# Shaping a minibinder against a Nocardiopsis I36 peptidase inhibitor

The target was a Nocardiopsis protein of peptidase inhibitor family I36, possibly a single domain of it.

Target sequence: MPPSPASRRTGASALLTAAALGSVLLCPLPASAAPAQHCVGDADGSDQECFATYDQAIDAAQDRVGHTLAEQERALSGSRTGTLTAANDVIIGTYFEHGNYGGASFTLYGDNTCQGGDDIEFWFTFPPEWQGIISSAQPWARCSLWLHAGPDGTGDRDGPYRENTPDIGGHMNDRTVSTTLG

The starting binder was a 66-residue helical miniprotein: QLKFTSDPEDVKKMIKLVRESKELEINEYYKKGKELGLSNNEIQYIIAMAKADFSEEEIIEFLKSL

This is the structural model for those sequences.
């Protein structure tokens, strides 16, 4: 069954407008083709918004907290956690659909930095479409992260994750319902 | 204390990658940064600082301070 000769178009596989495809749909579940979605939310559950790109979501998070991630993290690395960010909103963690920080993302912000010593500062239950999919995570603002199989920090848990975690491991993979941060 | 062992030229390559490859998926930045020998934490901060227009010198000084 020979294919027709060179009259066939080849080149132009994924066209130049990939952004348009990515913004159209986060359809529930044909598991094979979900477009990436990048969300920002307040850890108290009062705000959530989703964007077509990671950069848009991070820009939105930075707008909510009133400074860039870079400014936040530089200030925290040069001082104890109490000064610049104790009274300010801060970006506290980013969670990813796939390992190695791939796929969709969810970035949380809160109204203070984490104090260390693993005292929980935030409890957040992910929206339903985010439950059960988190595979990697990044703490910010000196936070440790825990992942929980039940809402509001209940059920089986894993953690703490105190640094970039490219693989949350088999225990909590595909089971995460909520996160706590401290 | 002496965890920053990366070549500053590799940091500069990573900064250039972040600035020129707009809207690349985050996992691709990490893949390329690991190929340059950078750690996950170095890559995390390079991404954040390069997108916020910090200079190469500021970023390298920050990484040295970790």
């Amino acid at each position: 069954m020979p294919p027709s000769p060179a009259s066939r178009r080849t080149g132009a596989s994924a066209l130049l407008t990939a952004a348009a495809l990515g913004s159209v749909l986060l359809c529930p579940l044909p598991a094979s083709a979900a477009p990436a979605q990048h969300c920002v939310g307040d850890a108290d559950g009062s705000d959530q918004e989703c964007f077509a790109t990671y950069d848009q979501a991070i820009d939105a998070a930075q707008d909510r907290v009133g400074h860039t991630l870079a400014e936040q993290e530089r200030a925290l690395s040069g001082s104890r956690t109490g000064t610049l960010t104790a009274a300010n909103d801060v970006i506290i963690g980013t969670y990813f659909e796939h390992g190695n920080y791939g796929g969709a993302s969810f970035t949380l912000y809160g109204d203070n930095t984490c104090q260390g010593g693993d005292d929980i500062e935030f409890w957040f239950t992910f929206p339903p479409e985010w439950q059960g999919i988190i595979s990697s995570a990044q703490p910010w603002a000196r936070c440790s992260l825990w992942l929980h199989a039940g809402p509001d920090g209940t059920g089986d848990r894993d953690g703490p994750y105190r640094e970039n975690t490219p693989d949350i491991g088999g225990h909590m993979n595909d089971r995460t319902v909520s996160t706590t941060l401290g | 204390q002496l965890k920053f062992t990366s070549d500053p030229e590799d940091v500069k390559k990573m900064i250039k990658l972040v600035r020129e490859s707009k809207e690349l998926e985050i996992n691709e930045y990490y893949k390329k940064g690991k190929e340059l020998g950078l750690s996950n934490n170095e890559i995390q901060y390079i991404i954040a600082m390069a997108k916020a227009d910090f200079s190469e010198e500021e970023i390298i000084e920050f990484l040295k301070s970790l």

The site on the target combined a helical region, including Y54, D55 and the stretch from T68 to S77, with strand residues F96, Q138 and P139 and the loops carrying Y101, W140 and N164. The binder faced it mainly with helices 2, 3 and 4.

All structures and binding outcomes described here were computed, not measured. Each trial edited the best design so far, called the reference, and was compared with it.

## Binder helix 3 and the loop that follows it

In trial 1, with Q44->Y in place, the target was predicted to be engaged far worse than by the reference. The binder's glutamine, on helix 3, had hydrogen-bonded to the target's P139 backbone and N164 while packing against W140 and N164. The tyrosine variant had no reliably modelled position on the target. A rigid ring probably could not put its polar group where the flexible glutamine had.

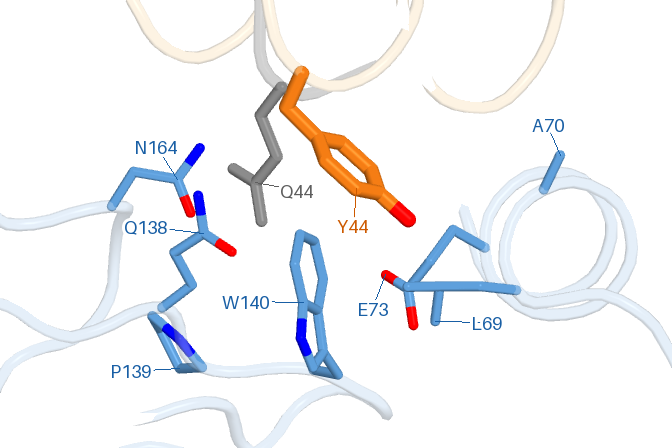
Q44->Y near target P139, W140 and N164, with the old side chain in gray, the new one in orange and the target's residues in blue. Throughout, dashed lines are the polar contacts of just the one model drawn; the text counts only contacts that most of the models share.

Following F54->K in trial 2, the complex showed severely impaired predicted binding. The phenylalanine, in the binder's loop after helix 3, had rested against target A70 and R74, and with lysine no dependable complex emerged. The edit removed a broad nonpolar surface and put a positive charge near an arginine, and either could have been responsible.

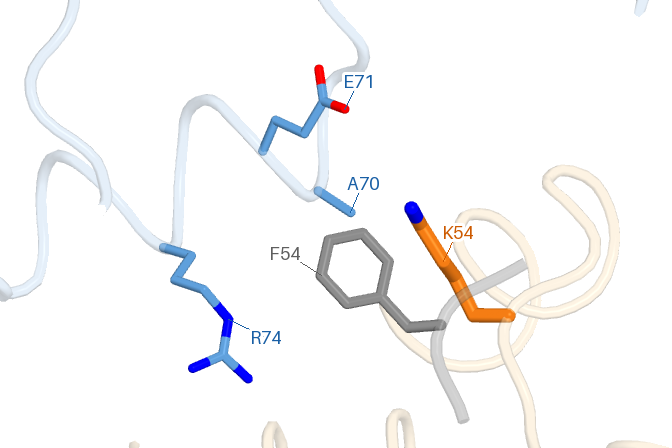
F54->K beside target A70, E71 and R74.

Trial 3 altered the binder by Q44->R, and its predicted grip on the target tightened. Arginine kept the hydrogen bonds to the target's P139 backbone and N164, along with the packing on W140 and N164. Nearby, binder A48 gained a contact with target A70. The longer side chain, rich in hydrogen-bond donors, may have reached the same partners while letting helix 3 settle more closely. This design became the reference.

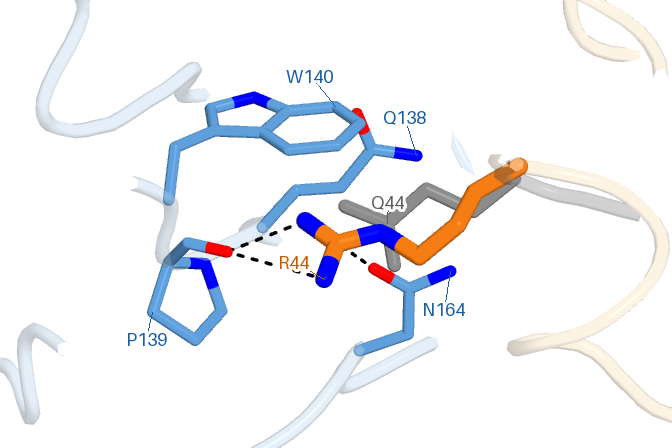
Q44->R among target Q138, P139, W140 and N164.

With R44->D in place in trial 4, predicted engagement was far poorer than for the reference. Arginine's bonds to target P139 and N164 gave way to an uncertain placement of the whole binder. Aspartate is short and, when charged, cannot donate a hydrogen bond to a backbone carbonyl, so it probably lacked both the reach and the chemistry required.

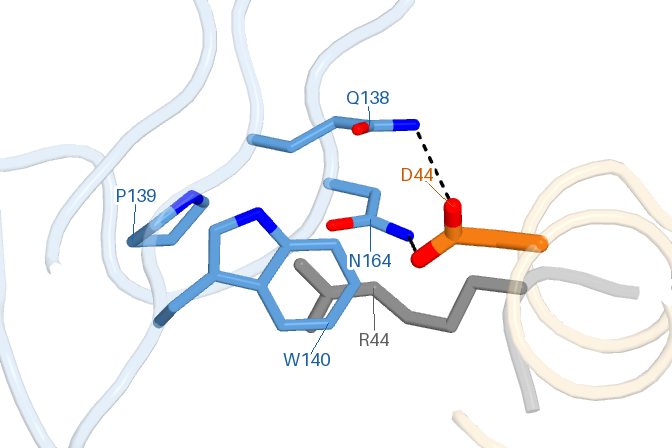
R44->D with target Q138, P139, W140 and N164.

## The binder's C-terminus and polar contacts

After L66->Y in trial 5, predicted binding was essentially unchanged. The binder's terminal leucine had only grazed target S77, whereas tyrosine packed against it. Extra contact at a chain end, where residues tend to be mobile, apparently added little, and leucine was retained.

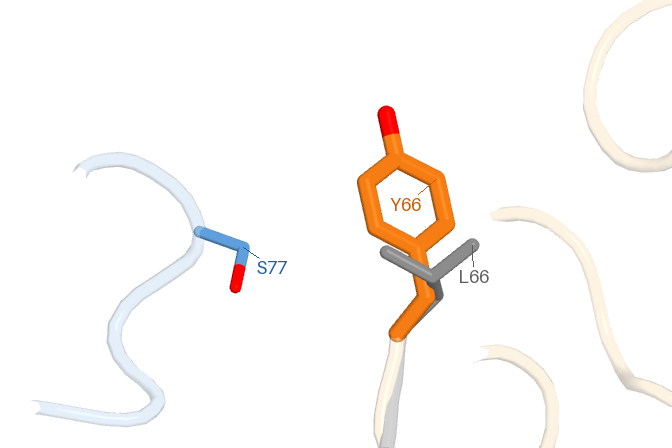
L66->Y next to target S77.

Trial 6 introduced Y30->V, which greatly loosened the modelled grip. On binder helix 2, the tyrosine had packed against target Y101 and hydrogen-bonded to Q138. The valine variant could not be placed with confidence. Small and nonpolar, valine offered neither the ring nor the hydroxyl, so this trial could not tell which mattered more.

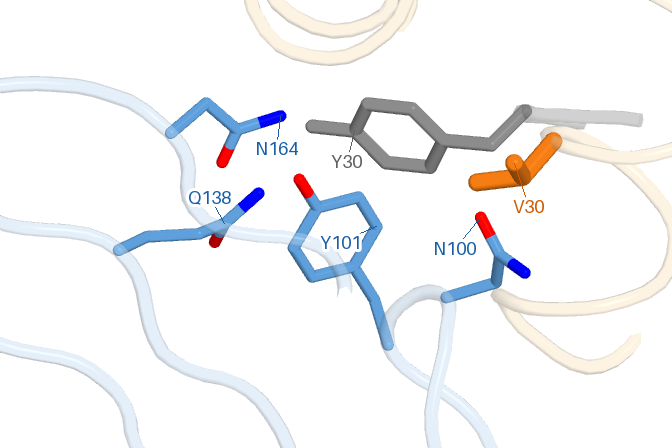
Y30->V near target N100, Y101, Q138 and N164.

With K51->E in trial 7, the binder was expected to engage the target much less well than the reference did. The helix 3 lysine had formed a salt bridge with target D55, and reversing its charge left no trustworthy bound arrangement. The likely cause was that an attraction had become a repulsion between carboxylates.

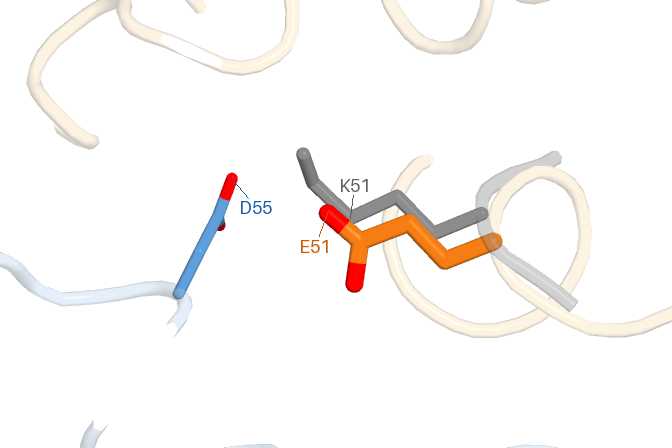
K51->E opposite target D55.

Following N41->T in trial 8, the complex showed weaker predicted binding. This helix 3 asparagine had hydrogen-bonded to target E163 in the starting design, but in the reference it only brushed N164, as did the threonine. The contacts therefore did not explain the loss.

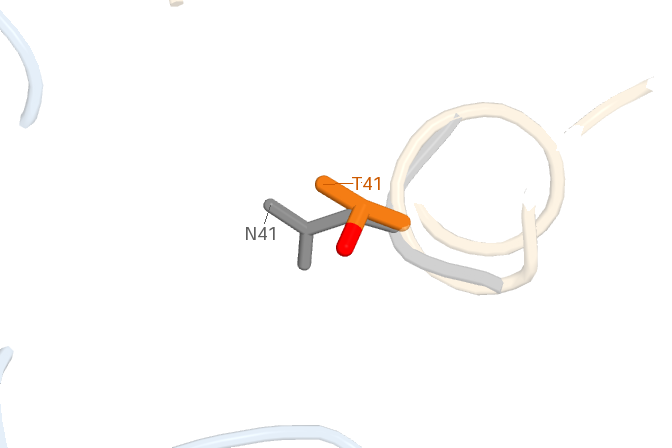
N41->T on the binder, with no target residue close enough to be drawn.

In trial 9 the binder was altered by N40->V, and its computed hold on the target weakened sharply. Binder N40, early in helix 3, had hydrogen-bonded to target N164 through its backbone, while the valine variant found no convincing binding position. Valine has the same backbone groups, so its branched, nonpolar side chain may have disturbed the local geometry or suited the polar surroundings poorly.

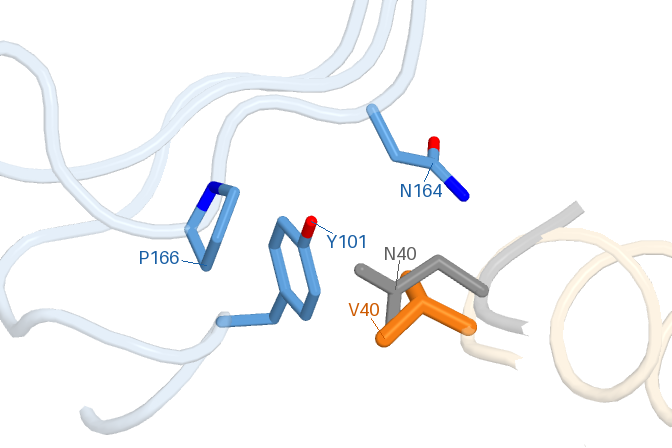
N40->V near target Y101, N164 and P166.

## Packing on the target's A70 and aromatic patch

With M49->L in trial 10, the target was predicted to be engaged about as well as by the reference. Both side chains packed from binder helix 3 onto target A70. A small methyl group could apparently be covered by either of these similarly sized nonpolar residues, and methionine stayed.

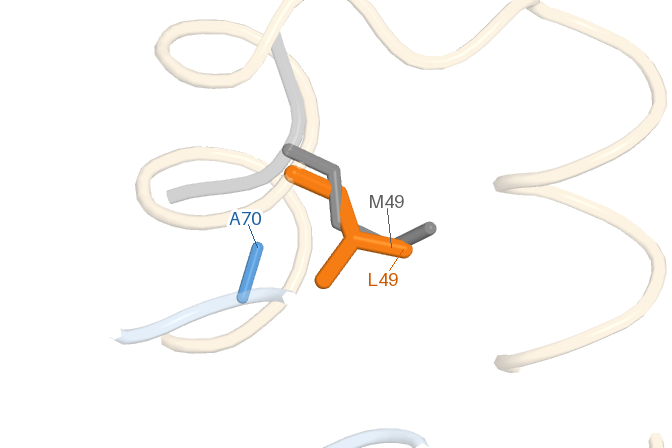
M49->L against target A70.

Following Y30->F in trial 11, modelled binding was heavily impaired. Phenylalanine preserved the ring that had lain against target Y101 but lacked the hydroxyl that bonded to Q138, and no reliable complex was obtained. Because only that hydroxyl had been removed, the result suggested that the valine variant had also suffered from losing a polar contact.

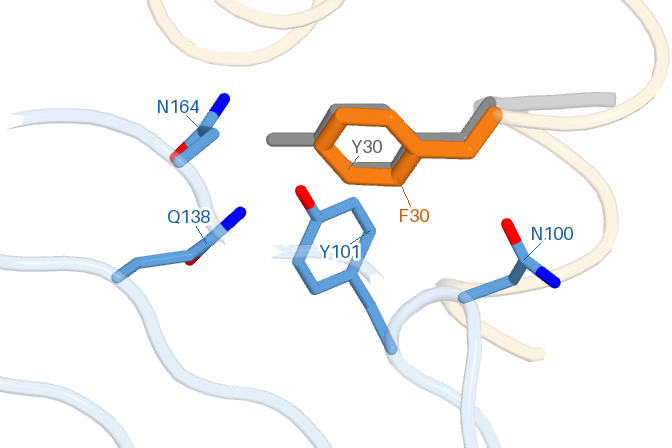
Y30->F with target N100, Y101, Q138 and N164.

Trial 12 changed the binder by I26->M and strengthened its predicted grip. Like isoleucine, methionine packed from helix 2 against target Y54, F96 and Y101. The neighbouring binder residue, N27, gained a backbone-to-backbone hydrogen bond with Y101. An unbranched, flexible side chain may have fitted the aromatic rings more comfortably and allowed the backbones to meet. The edit joined R44 in the new reference.

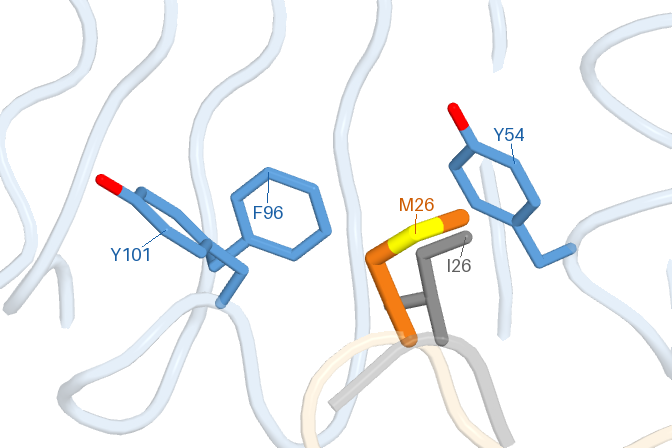
I26->M among target Y54, F96 and Y101.

## Around the target's Y101 and N164 loops

With R44->L in trial 13, computed engagement fell far below that of the reference. Leucine packed against target Q138, W140 and N164, but arginine's hydrogen bonds to P139 and N164 were gone, and binder A48 lost contact with target L69. Nonpolar packing alone seemed unable to replace a long side chain with a hydrogen-bonding tip.

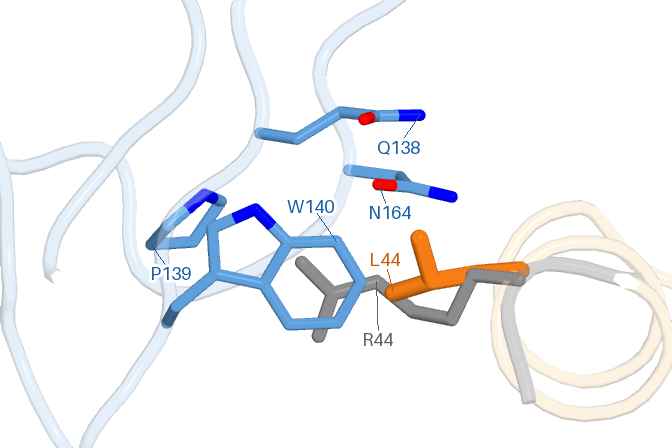
R44->L beside target Q138, P139, W140 and N164.

Following N40->D in trial 14, the complex showed improved predicted binding. In the current reference, the binder's asparagine made only glancing contact with target Y101, N164 and P166. Aspartate hydrogen-bonded to Y101, packed against Y101 and N164, and bonded to N164 through its backbone, although binder Y30 lost a hydrogen bond to N164.

Aspartate has nearly the shape of asparagine but is a stronger hydrogen-bond acceptor, which could suit a tyrosine hydroxyl. Together with the valine result, this pointed to a preference for a compact polar residue. D40 was carried forward with M26 and R44.

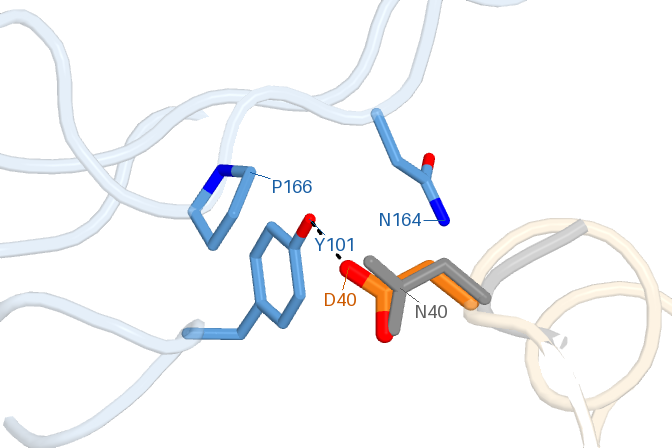
N40->D with target Y101, N164 and P166.

In trial 15 the binder was altered by M26->G, and its expected grip became much looser. Methionine had packed against target Y54, F96 and Y101, while glycine scarcely reached Y54 and Y101. Binder R44 also lost its hydrogen bond to target N164. Removing the side chain probably left the aromatic patch uncovered, and glycine may also have made helix 2 less stable.

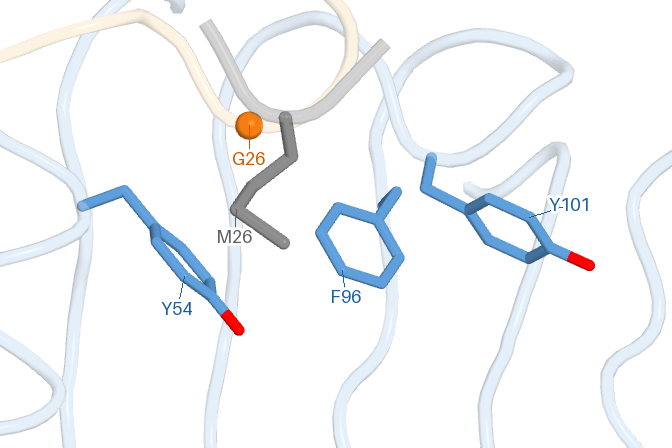
M26->G facing target Y54, F96 and Y101.

With Y30->L in trial 16, the target was predicted to be bound far less well than by the reference. Leucine still packed on target Y101 but could not hydrogen-bond to Q138, and binder N27 lost its backbone bond with Y101. A new hydrogen bond from binder E25 to target H38 did not compensate. Valine, phenylalanine and leucine all lacked tyrosine's hydroxyl, supporting the inference that packing was insufficient here.

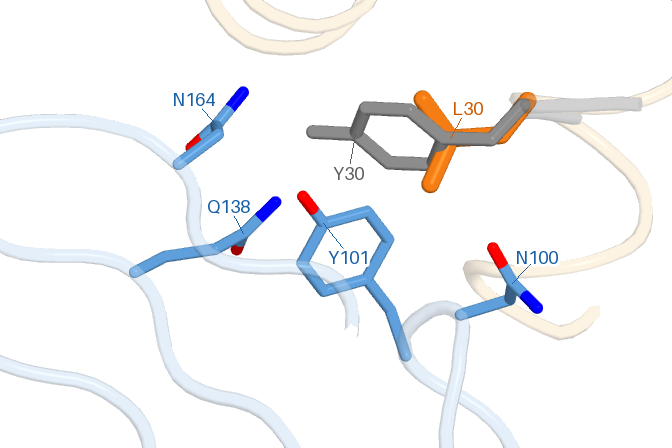
Y30->L near target N100, Y101, Q138 and N164.

## Binder helix 3 against target T68 and W140

After A52->T in trial 17, predicted binding was impaired. Both alanine and threonine packed on target T68, but in the variant binder D40, near the other end of helix 3, no longer packed on target Y101. The larger, branched side chain may have nudged the helix out of position.

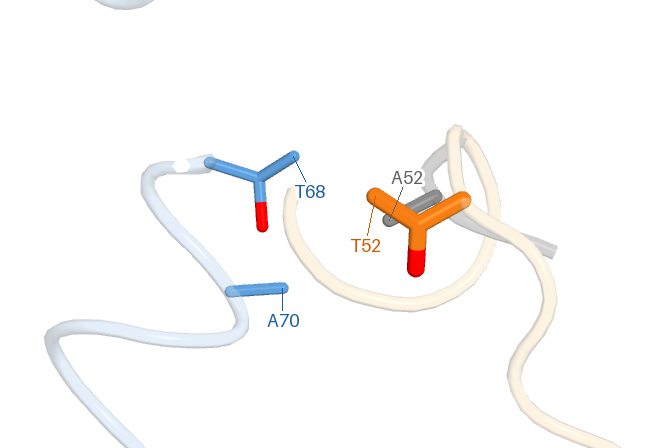
A52->T next to target T68 and A70.

Trial 18 applied R44->L again, now in a binder containing D40, and the modelled grip was greatly loosened. Leucine packed on target Y101, Q138 and N164 but lost arginine's hydrogen bonds and its contact with W140. Binder D40 stopped packing on Y101 and N164, binder A48 left target L69, and binder E23 came close to the like-charged target D55. The gain from D40 thus did not offset the loss of arginine, which appeared to help position the wider interface.

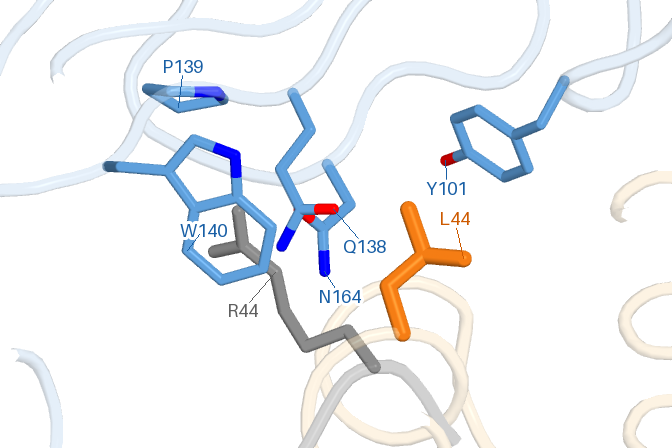
R44->L among target Y101, Q138, P139, W140 and N164.

## The resulting complex

The best design overall was the one from trial 14, carrying I26->M/N40->D/Q44->R. It was predicted to bind far better than the starting design, with a confidently modelled interface.

Final sequence: QLKFTSDPEDVKKMIKLVRESKELEMNEYYKKGKELGLSDNEIRYIIAMAKADFSEEEIIEFLKSL

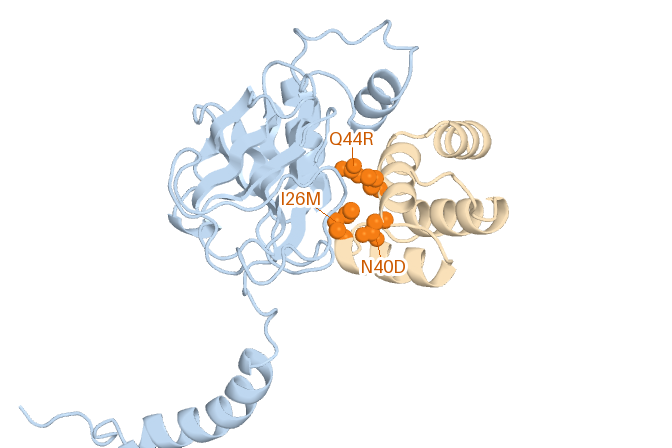
The whole final complex, with the target in pale blue, the binder in pale orange and the side chains that differ from the start as orange spheres.

## What this target wants from a binder

On binder helix 2, the predictions favored a substantial nonpolar side chain at position 26 to cover target Y54, F96 and Y101, with methionine ahead of isoleucine and glycine far behind. At position 30 they favored tyrosine, whose ring met Y101 while its hydroxyl reached Q138.

On helix 3, they favored a long, flexible hydrogen-bond donor at position 44, arginine more than glutamine, to reach the target's P139 backbone and N164. Position 40 did best with aspartate facing Y101 and N164, and position 51 with a positive charge opposite D55. In the following loop, phenylalanine at position 54 was preferred for covering target A70 and R74. Binder positions 49 and 66 tolerated the nonpolar or aromatic replacements tried, without benefit.

The predictions argued against removing the hydroxyl at binder position 30, placing aspartate, leucine or tyrosine at 44, or using valine at 40, glutamate at 51 or lysine at 54. Threonine at 41 or 52 carried a smaller penalty. Overall, they favored close packing on the target's aromatic patch, joined to well-placed hydrogen bonds around Y101, Q138, P139 and N164.